Notes on a computed minibinder series against Immunity protein 50

The surface covered by the binder on its target, Immunity protein 50 from Bacillota, is mixed. A tryptophan sits in a loop just after a short helical stretch, small and greasy strand residues lie beside it, and two glutamates add negative charge. Further along are a tyrosine, a second tryptophan and the edges of strands that can pair with a strand of the binder. The binder is a 92-residue minibinder that meets this surface with its first helix, the loop after it, its first strand and the loop that follows. Structures and outcomes here are all calculated, none measured, so every statement about binding is a prediction.

Target, Immunity protein 50: MSELIETLNLLWAGSIKRIDFNLLKHSISLDIEVIENASVLKYEVIFEGVSAYFFSNNEGDERLQIEPYDEGDYLELTSIHYIKEGIGNIIIESQREKWTKNWYASANFVLEIWSSYLFIEAKSLSVNGRTFKA

Starting design, the first template: GSFLLSLLEKLINRRSRRPTTFLNLNNDKIRRITAEREGNVYDVTVVTRNEASADEVEAEVRSSPRFGDAEIRRSEDSADGGVALRLRFVNQ

Here is the predicted structure of the unmutated complex.
């Protein structure tokens, strides 16, 4: 676990060059580049056994403010965390449709992309081919 | 490898000037980091859990050949109940 956290810490403030959601394979993959001492370090990050994810553009009502891109197509992986016990419960509580409460998850990975969040519930993560069980 | 010093180095190599808050969910010394940039001047606020953590962070910054000359101002962070260290430095 501490080695997983140390590995994730290398990715902070990196550029997301590609993100791919593959529902058939239950995977989410990212290509990340980090600039360090004028060198570009490349990371392939693959979440596997993905049971759930949730994306929100921003906090609260700010999530509804969709702005044009300011500096091209640049996405930053601002932070990434592993929370072994999960961050909490993601659930839809519908007054109209009571069955929605039975569809829930607890994300064990929390990705901050600028001001957006991507919560992921996954069984494992690999970074440049090295696999960590979550 | 210092997490904070590594992050500061990544910030000075960053293409974007976007103000950014980094939430730190796994470190009980540092709760969050806020980075702002105007030209080559960086304002980085590190919110620590308490005074002891602030002392450790400040010593770590001062030990850095790259960032050790940063201006550091300390204040209370009433939102989180911790100590805010405002680092100001220039990237030449």
């Amino acid at each position: 676990m501490s080695e997983l956290i140390e590995t994730l810490n290398l990715l902070w403030a990196g550029s997301i060059k590609r993100i791919d959601f593959n529902l058939l394979k239950h995977s989410i993959s990212l290509d990340i580049e980090v600039i360090e001492n004028a060198s570009v370090l490349k990371y392939e990050v693959i979440f596997e056994g993905v049971s759930a994810y949730f994306f929100s553009n921003n906090e609260g009502d700010e999530r509804l403010q969709i702005e044009p891109y300011d500096e091209g197509d640049y996405l930053e992986l601002t932070s990434i965390h592993y929370i072994k016990e999960g961050i909490g419960n993601i659930i839809i509580e519908s007054q109209r449709e009571k069955w929605t409460k039975n569809w829930y998850a607890s994300a064990n990975f929390v990705l901050e992309i600028w001001s957006s969040y991507l919560f992921i519930e996954a069984k494992s993560l690999s970074v440049n081919g090295r696999t960590f069980k979550a | 490898g210092s997490f904070l010093l590594s992050l500061l180095e990544k910030l000075i190599n960053r293409r974007s000037r976007r103000p950014t808050t980094f939430l730190n969910l796994n470190n009980d010394k540092i709760r969050r980091i806020t980075a702002e940039r105007e030209g080559n001047v960086y304002d980085v606020t590190v919110v620590t859990r308490n005074e002891a953590s602030a002392d450790e962070v400040e010593a770590e910054v001062r030990s850095s050949p790259r960032f050790g000359d940063a201006e550091i101002r300390r204040s209370e962070d009433s939102a989180d109940g911790g100590v805010a260290l405002r680092l100001r430095f220039v990237n030449q």

In the starting model, binder F3 and L7 on helix 1 pack on target W12, and F3 also touches target N9. Binder K10 reaches the backbone of target L10 and packs on A13 and V34. In the loop after the helix, binder R14 forms a salt bridge with target E76, while R15, S16 and R18 lie against target Y74 and W114. On strand 1, binder F22 packs on target W12 and T78, and the backbone of L23 hydrogen-bonds to target H81 and E112. Each trial below changes the current template, and a variant becomes the new template only if it is predicted to be better.

1. The mutations are N13H/R17F. Binder N13, near the end of helix 1, packs on target I35; R17, in the loop that follows, has no steady partner on the target. The double mutant is a poorer predicted binder, and the starting design remains the template. H13 still packs on target I35, F17 finds no lasting contact, and binder L23 gains packing on target E112. These contacts do not explain the loss, and the pair was not separated.

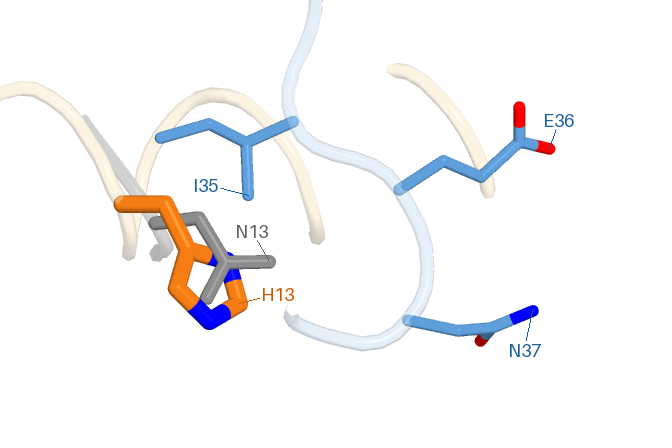
Close-up of N13H, with the old side chain in gray, the new one in orange and target residues I35, E36 and N37 in blue. These views use one predicted model apiece and draw its polar contacts as dashes; the discussion ignores those that don't recur across predictions.

2. The mutations are L25E/N26P/V47T/G68R. Binder L25, in the loop after strand 1, hydrogen-bonds through its backbone to target H81 and packs on H81 and V110. Its neighbor N26 uses its side chain to bond to the backbone of target Y82. V47, on strand 3, and G68, in a distant loop, have no steady target contact. Predicted affinity falls sharply, and the template stays. The model cannot place this variant reliably, so its contacts cannot be read. One plausible inference is that a charged glutamate suits the greasy surface near target V110 poorly, but four mutations came together and none can be singled out.

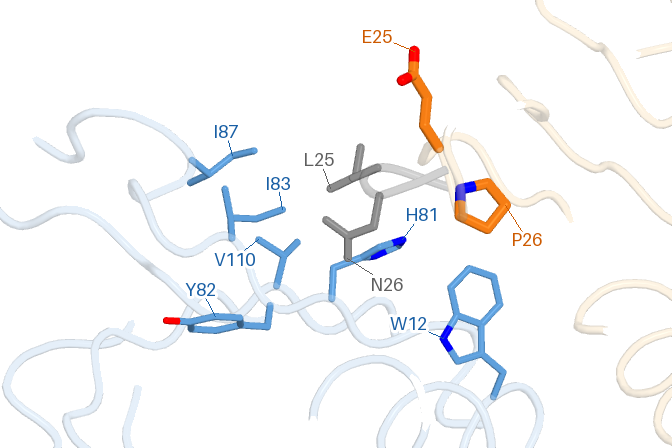
Close-up of L25E and N26P, laid onto the earlier design's pose, with target residues W12, H81, Y82, I83, I87 and V110.

3. The mutations are R14Y/R15Y, side by side in the loop after helix 1. Binder R14 holds a salt bridge with target E76 and packs on W114; R15 packs on target Y74. The calculation strongly disfavors the pair, and the template is unchanged. No trustworthy placement comes out of the model. Tyrosine carries no positive charge to answer target E76, which may be part of the problem, though the two changes are not separated here.

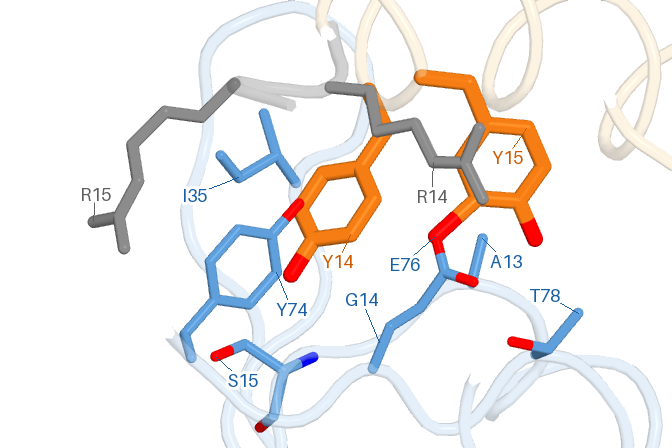
Close-up of R14Y and R15Y, with target residues A13, G14, S15, I35, Y74, E76 and T78.

4. The mutations are K10L/L23M/N24T/N26I. Binder K10 bonds to the backbone of target L10 and packs on A13 and V34. L23 pairs through its backbone with target H81 and E112, N24 packs on target W12, and N26 bonds to the backbone of target Y82. Computed binding goes down by a large margin, and the starting design is kept. The predicted pose is too uncertain to show new contacts. Leucine and isoleucine cannot make the side-chain hydrogen bonds of K10 and N26, a likely cost, but the share of each mutation is unknown.

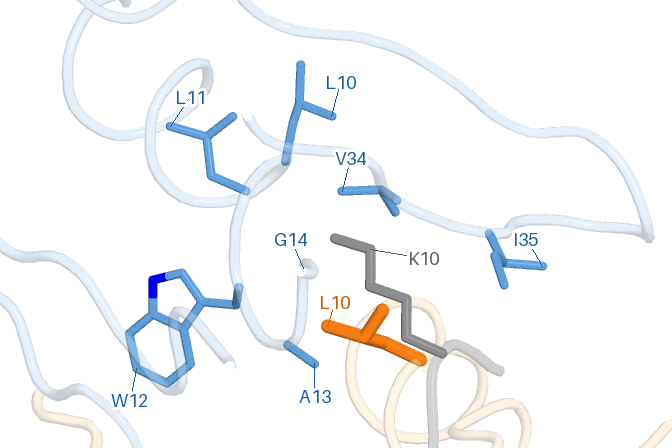
Close-up of K10L, laid onto the earlier design's pose, with target residues L10, L11, W12, A13, G14, V34 and I35.

5. The single mutation is K10R. The lysine it replaces sits on helix 1, bonded to the backbone of target L10 and packed on A13 and V34. This variant is a better predicted binder and becomes the template. R10 now bonds to the backbone of target N9 and W12, packs on L10, A13 and V34, and forms a salt bridge with target E36. Binder R15 also gains a bond to the backbone of target G72. The positive charge is kept, so the likely gain is arginine's larger head group, which can serve several polar partners at once.

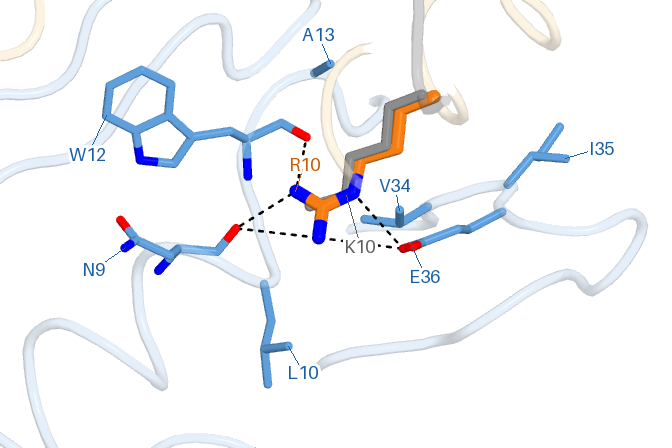
Close-up of K10R, with target residues N9, L10, W12, A13, V34, I35 and E36.

6. The mutations are F3Y/R10M/N13F/R14A. Binder F3 packs on target N9 and W12, and N13 packs on target I35. R10 holds the backbone of target N9 and W12 and the charge of E36, while R14 is paired with target E76 and packed on W114. The set is predicted to destabilize the complex severely, so the template with R10 stands. The model offers no dependable pose. Two positive charges that face target glutamates are removed together, which plausibly hurts, although the roles of F3Y and N13F remain open.

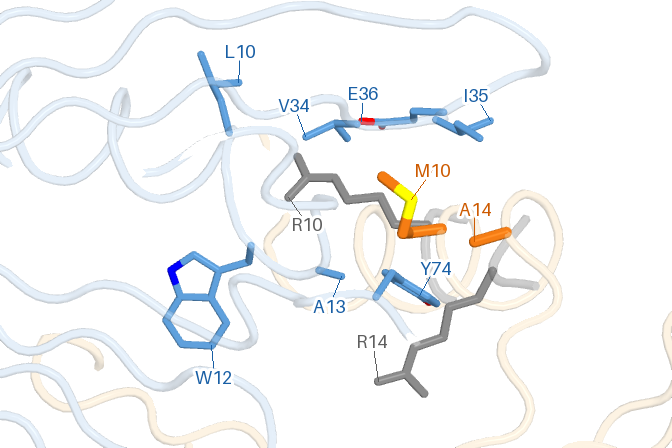
Close-up of R10M and R14A, laid onto the earlier design's pose, with target residues L10, W12, A13, V34, I35, E36 and Y74.

7. The mutations are F3L/N24L. Binder F3 packs on target N9 and W12 from helix 1; N24, in the loop after strand 1, makes only marginal contact with target W12 and H81. The calculation favors the pair, which is carried forward as the template. L3 keeps the contacts with target N9 and W12, L24 now packs on W12, and binder L25 gains packing on target V110. A greasy side chain at position 24 probably suits target W12 better than a polar asparagine, but the two mutations were made together.

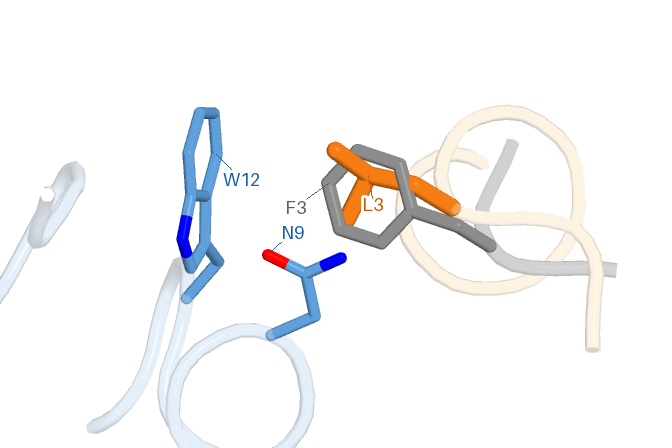
Close-up of F3L, with target residues N9 and W12.

8. The single mutation is R14F. The arginine makes a salt bridge with target E76 and packs on W114. Predicted affinity drops steeply, and the template is retained. F14 packs on target S15, I35 and Y74 instead, and binder E9 gains contacts with target E36 and N37, while S16 loses its packing on Y74. The new contacts do not make up for what is lost, most likely because phenylalanine leaves the negative charge of target E76 unanswered.

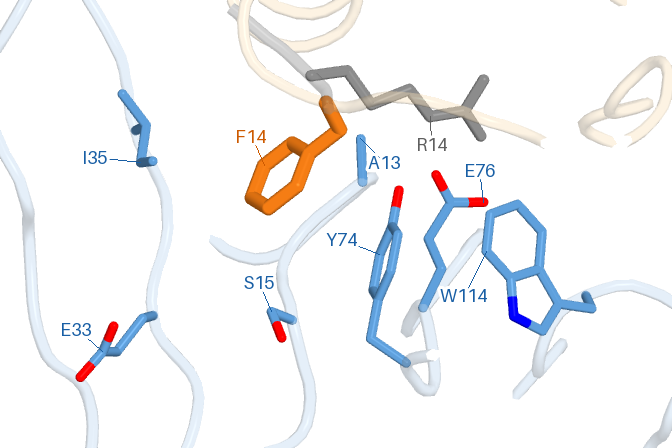
Close-up of R14F, with target residues A13, S15, E33, I35, Y74, E76 and W114.

9. The single mutation is R14A, at the same loop position, where the arginine is paired with target E76 and rests on W114. The variant is a far poorer predicted binder, and the template does not change. A14 has no steady contact with the target. Alanine is small and uncharged, so both the salt bridge and the packing disappear, and that loss is the simplest explanation.

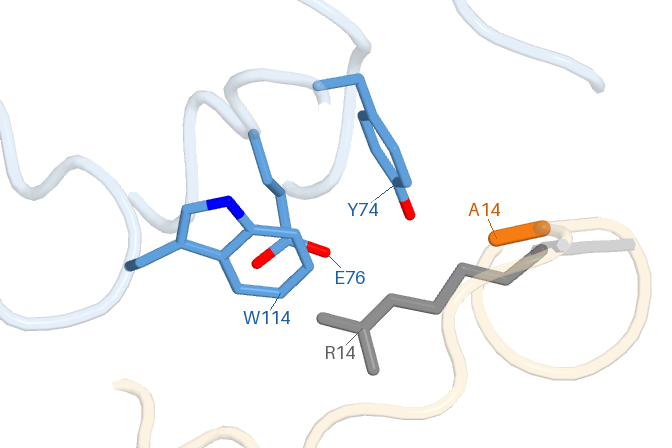
Close-up of R14A, with target residues Y74, E76 and W114.

10. The mutations are R10V/L23Y. Binder R10 bonds to the backbone of target N9 and W12, packs on L10, A13 and V34, and pairs with E36. L23, on strand 1, hydrogen-bonds through its backbone to target H81 and E112 and packs on E112 and Y117. Computed binding falls a long way, and the template is kept. The variant has no reliably modelled interface. Valine is short and uncharged and cannot replace the arginine's polar contacts, a probable cost; the effect of L23Y is not isolated.

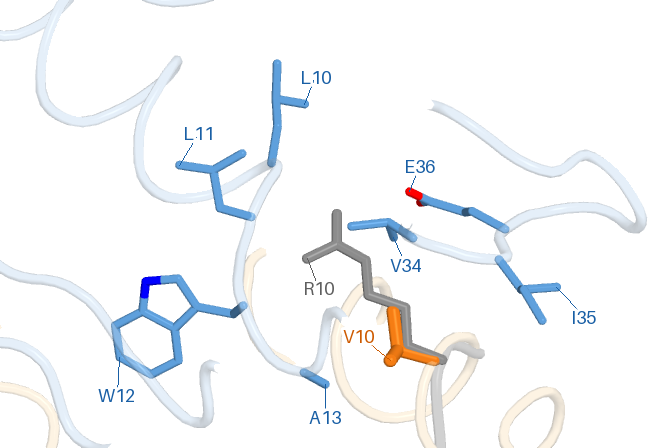
Close-up of R10V, laid onto the earlier design's pose, with target residues L10, L11, W12, A13, V34, I35 and E36.

11. The single mutation is R18L. The arginine, in the loop just before strand 1, packs on target W114. The change is heavily disfavored by the calculation, and the template remains in place. L18 makes no steady contact with the target. The shorter leucine seems unable to keep the arginine's packing on W114, though one lost contact may not account for so large a drop.

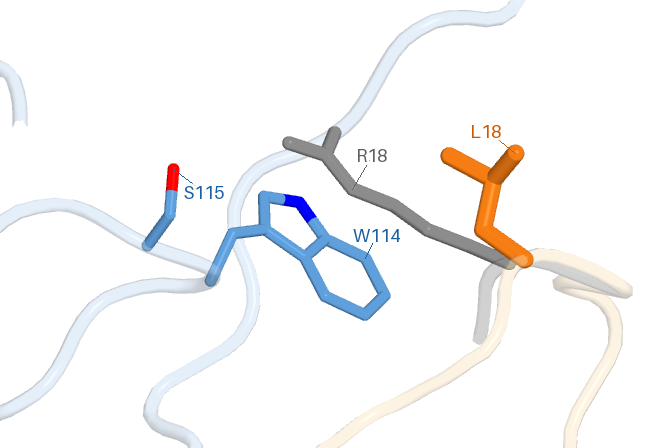
Close-up of R18L, with target residues W114 and S115.

12. The single mutation is S6W. The serine sits on helix 1 and only grazes target E36. The variant is predicted to bind much more weakly, and the template is unchanged. W6 packs on target L10 and E36, but binder R10 loses its bond to the backbone of N9, its packing on L10 and its salt bridge with E36. The bulky tryptophan appears to take space that the arginine needs, trading a charge pair for plain packing.

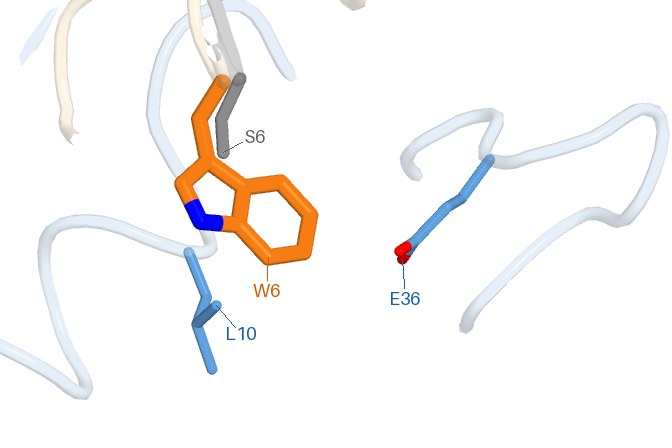
Close-up of S6W, with target residues L10 and E36.

13. The mutations are R10L/N13F/R14H/L23H. Binder R10 serves the backbone of target N9 and W12, packs on L10, A13 and V34, and pairs with E36. N13 packs on target I35, R14 pairs with E76 and packs on W114, and L23 bonds through its backbone to H81 and E112 while packing on E112 and Y117. The combination is predicted to destabilize the complex greatly, and the template holds. No contacts can be assigned with confidence. Losing the arginines that face target E36 and E76 is a reasonable suspect, but four mutations cannot be told apart.

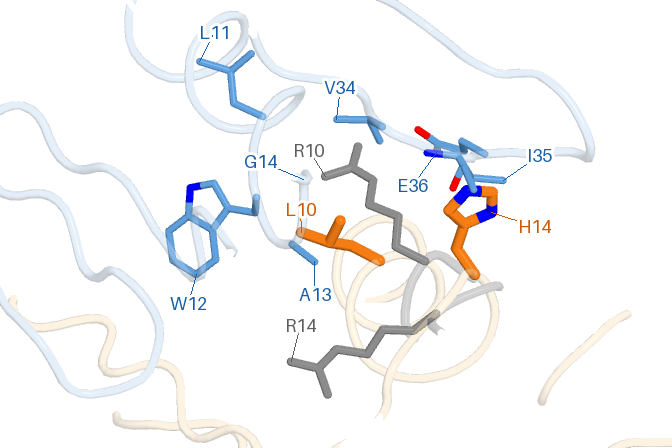
Close-up of R10L and R14H, laid onto the earlier design's pose, with target residues L11, W12, A13, G14, V34, I35 and E36.

14. The single mutation is R10Y. It replaces the arginine that bonds to the backbone of target N9 and W12, packs on L10, A13 and V34, and pairs with E36. Predicted affinity falls heavily, and the template stays as it is. The model does not settle on a pose. Tyrosine is large and can hydrogen-bond, but it has no positive charge for target E36, which probably matters here.

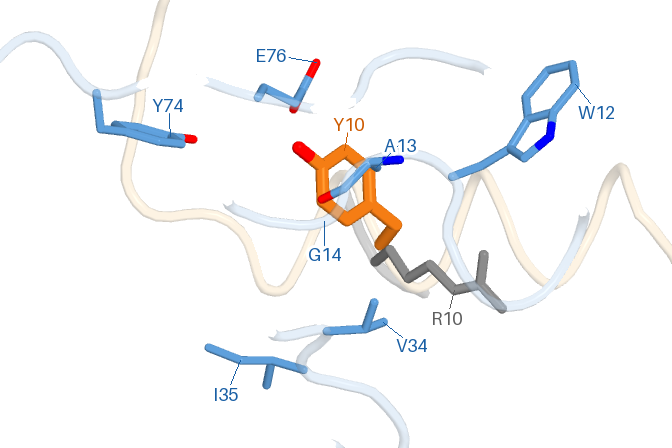
Close-up of R10Y, laid onto the earlier design's pose, with target residues W12, A13, G14, V34, I35, Y74 and E76.

15. The mutations are L3G/E9D, both on helix 1. Binder L3 packs on target N9 and W12; E9 makes only slight contact with target E36 and N37. The pair is a much poorer predicted binder, and the template is kept. Its placement on the target is not trustworthy. Glycine has no side chain to cover target W12, the likelier source of trouble, though E9D was not tested alone.

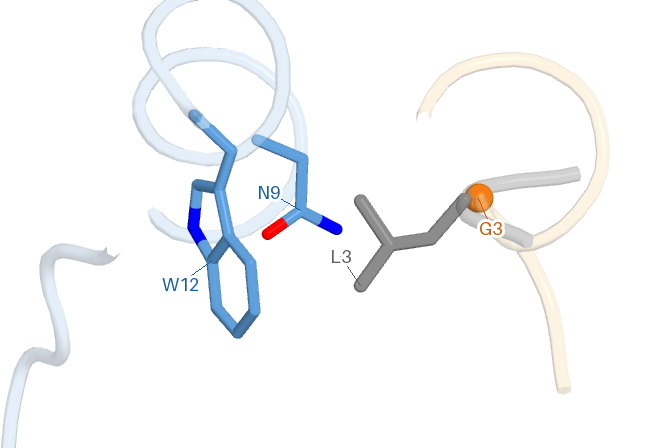
Close-up of L3G, laid onto the earlier design's pose, with target residues N9 and W12.

16. The single mutation is L25H. The leucine hydrogen-bonds through its backbone to target H81 and packs on H81 and V110. The calculation disfavors the change by a wide margin, and the template is retained. H25 still packs on target H81, but the backbone bond there and the contact with V110 are gone. Elsewhere, binder L3 loses target W12, L23 loses its backbone bond to E112, and E9 gains packing on E36. Histidine is more polar than leucine and probably fits less well beside target V110.

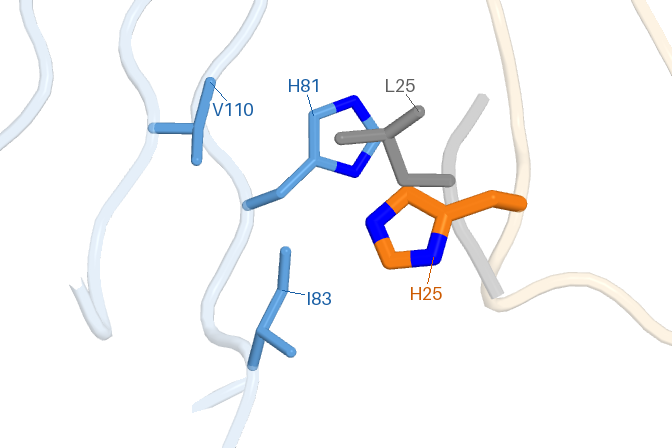
Close-up of L25H, with target residues H81, I83 and V110.

17. The mutations are L3F/N13G, both on helix 1. Binder L3 packs on target N9 and W12, and N13 packs on target I35. Computed binding is essentially unchanged, so the template is not replaced. F3 packs on the same two target residues, while G13 only brushes I35. Binder E9 and R10 both gain packing on target E36. Leucine and phenylalanine are both greasy enough to cover target W12, which fits the level result.

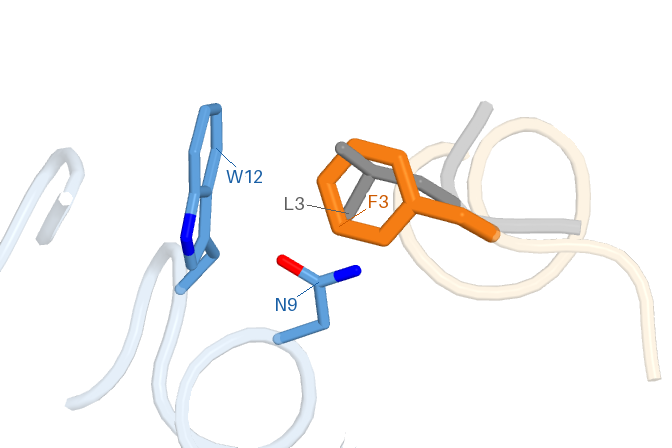
Close-up of L3F, with target residues N9 and W12.

18. The single mutation is N26Y. The asparagine, in the loop after strand 1, now makes only faint contact with target I83. The variant is predicted to stabilize the complex and becomes the template. Y26 packs on target I83 and I87. A large aromatic ring offers these two greasy residues far more surface than a small polar side chain, a likely reason for the gain.

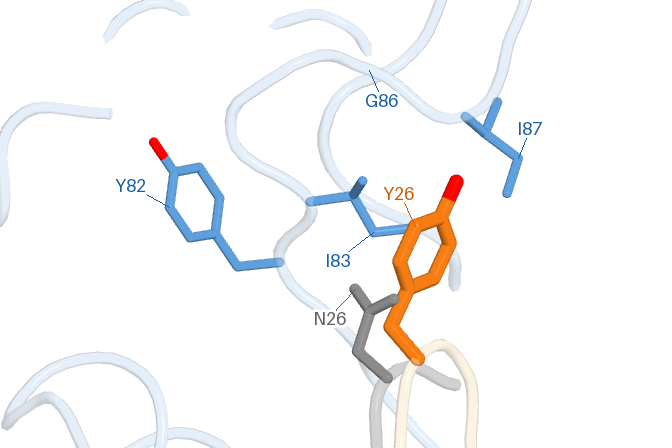
Close-up of N26Y, with target residues Y82, I83, G86 and I87.

19. The mutations are L3F/N13G/R15P/L24F. Binder L3 packs on target N9 and W12, N13 on I35, R15 on Y74, and L24 on W12. Together they give a better predicted binder, which becomes the template. F3, P15 and F24 keep the contacts of the residues they replace, and G13 only skims target I35. Binder E9 gains packing on target E36 and R10 gains a bond to the backbone of L10, while R14 loses its packing on W114. The added aromatic surface near target W12 may help, but the four mutations are not separated.

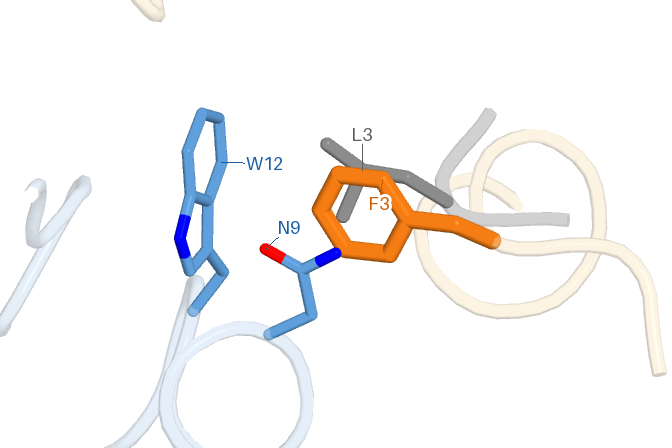
Close-up of L3F, with target residues N9 and W12.

The last template is the overall best, and it is predicted to bind far better than the starting design. It differs from the start at five positions: K10R, N13G, R15P, N24F and N26Y. Position 3 has returned to phenylalanine.

Final design: GSFLLSLLERLIGRPSRRPTTFLFLYNDKIRRITAEREGNVYDVTVVTRNEASADEVEAEVRSSPRFGDAEIRRSEDSADGGVALRLRFVNQ

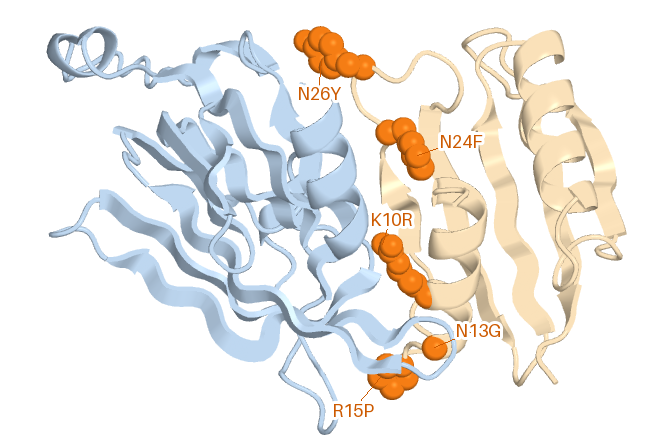
The whole final complex, with the target in pale blue, the binder in pale orange and the side chains that differ from the start as orange spheres.

What this target wants from a binder, as far as the predictions go, is positive charge at two points and greasy cover around them. Position 10 favors arginine, which meets target E36 and the backbone of the N9 to W12 stretch; lysine is workable but weaker, and tyrosine alone is far worse. Leucine, methionine and valine also appear there only in variants that fare badly, always alongside other mutations. Position 14 needs arginine for target E76, since alanine and phenylalanine each fail alone. Position 18 favors arginine over leucine against target W114.

Target W12 calls for a greasy side chain at position 3, where leucine and phenylalanine both serve. Position 24 also seems to favor a greasy residue, though leucine and phenylalanine were tested there only in company. Position 25 favors leucine over histidine beside target H81 and V110, and position 26 favors tyrosine over asparagine against target I83 and I87. At position 23, leucine is best left alone: every replacement sits in a failing variant, though none was tried by itself. Glycine at position 13 and proline at position 15 are tolerated in the best design, but their separate value is unknown.

The predictions advise against removing the charges that face target E36 and E76, and against crowding R10 with a bulky neighbor such as tryptophan at position 6. New packing did not compensate for a lost salt bridge in either single mutation where both could be seen, R14F and S6W.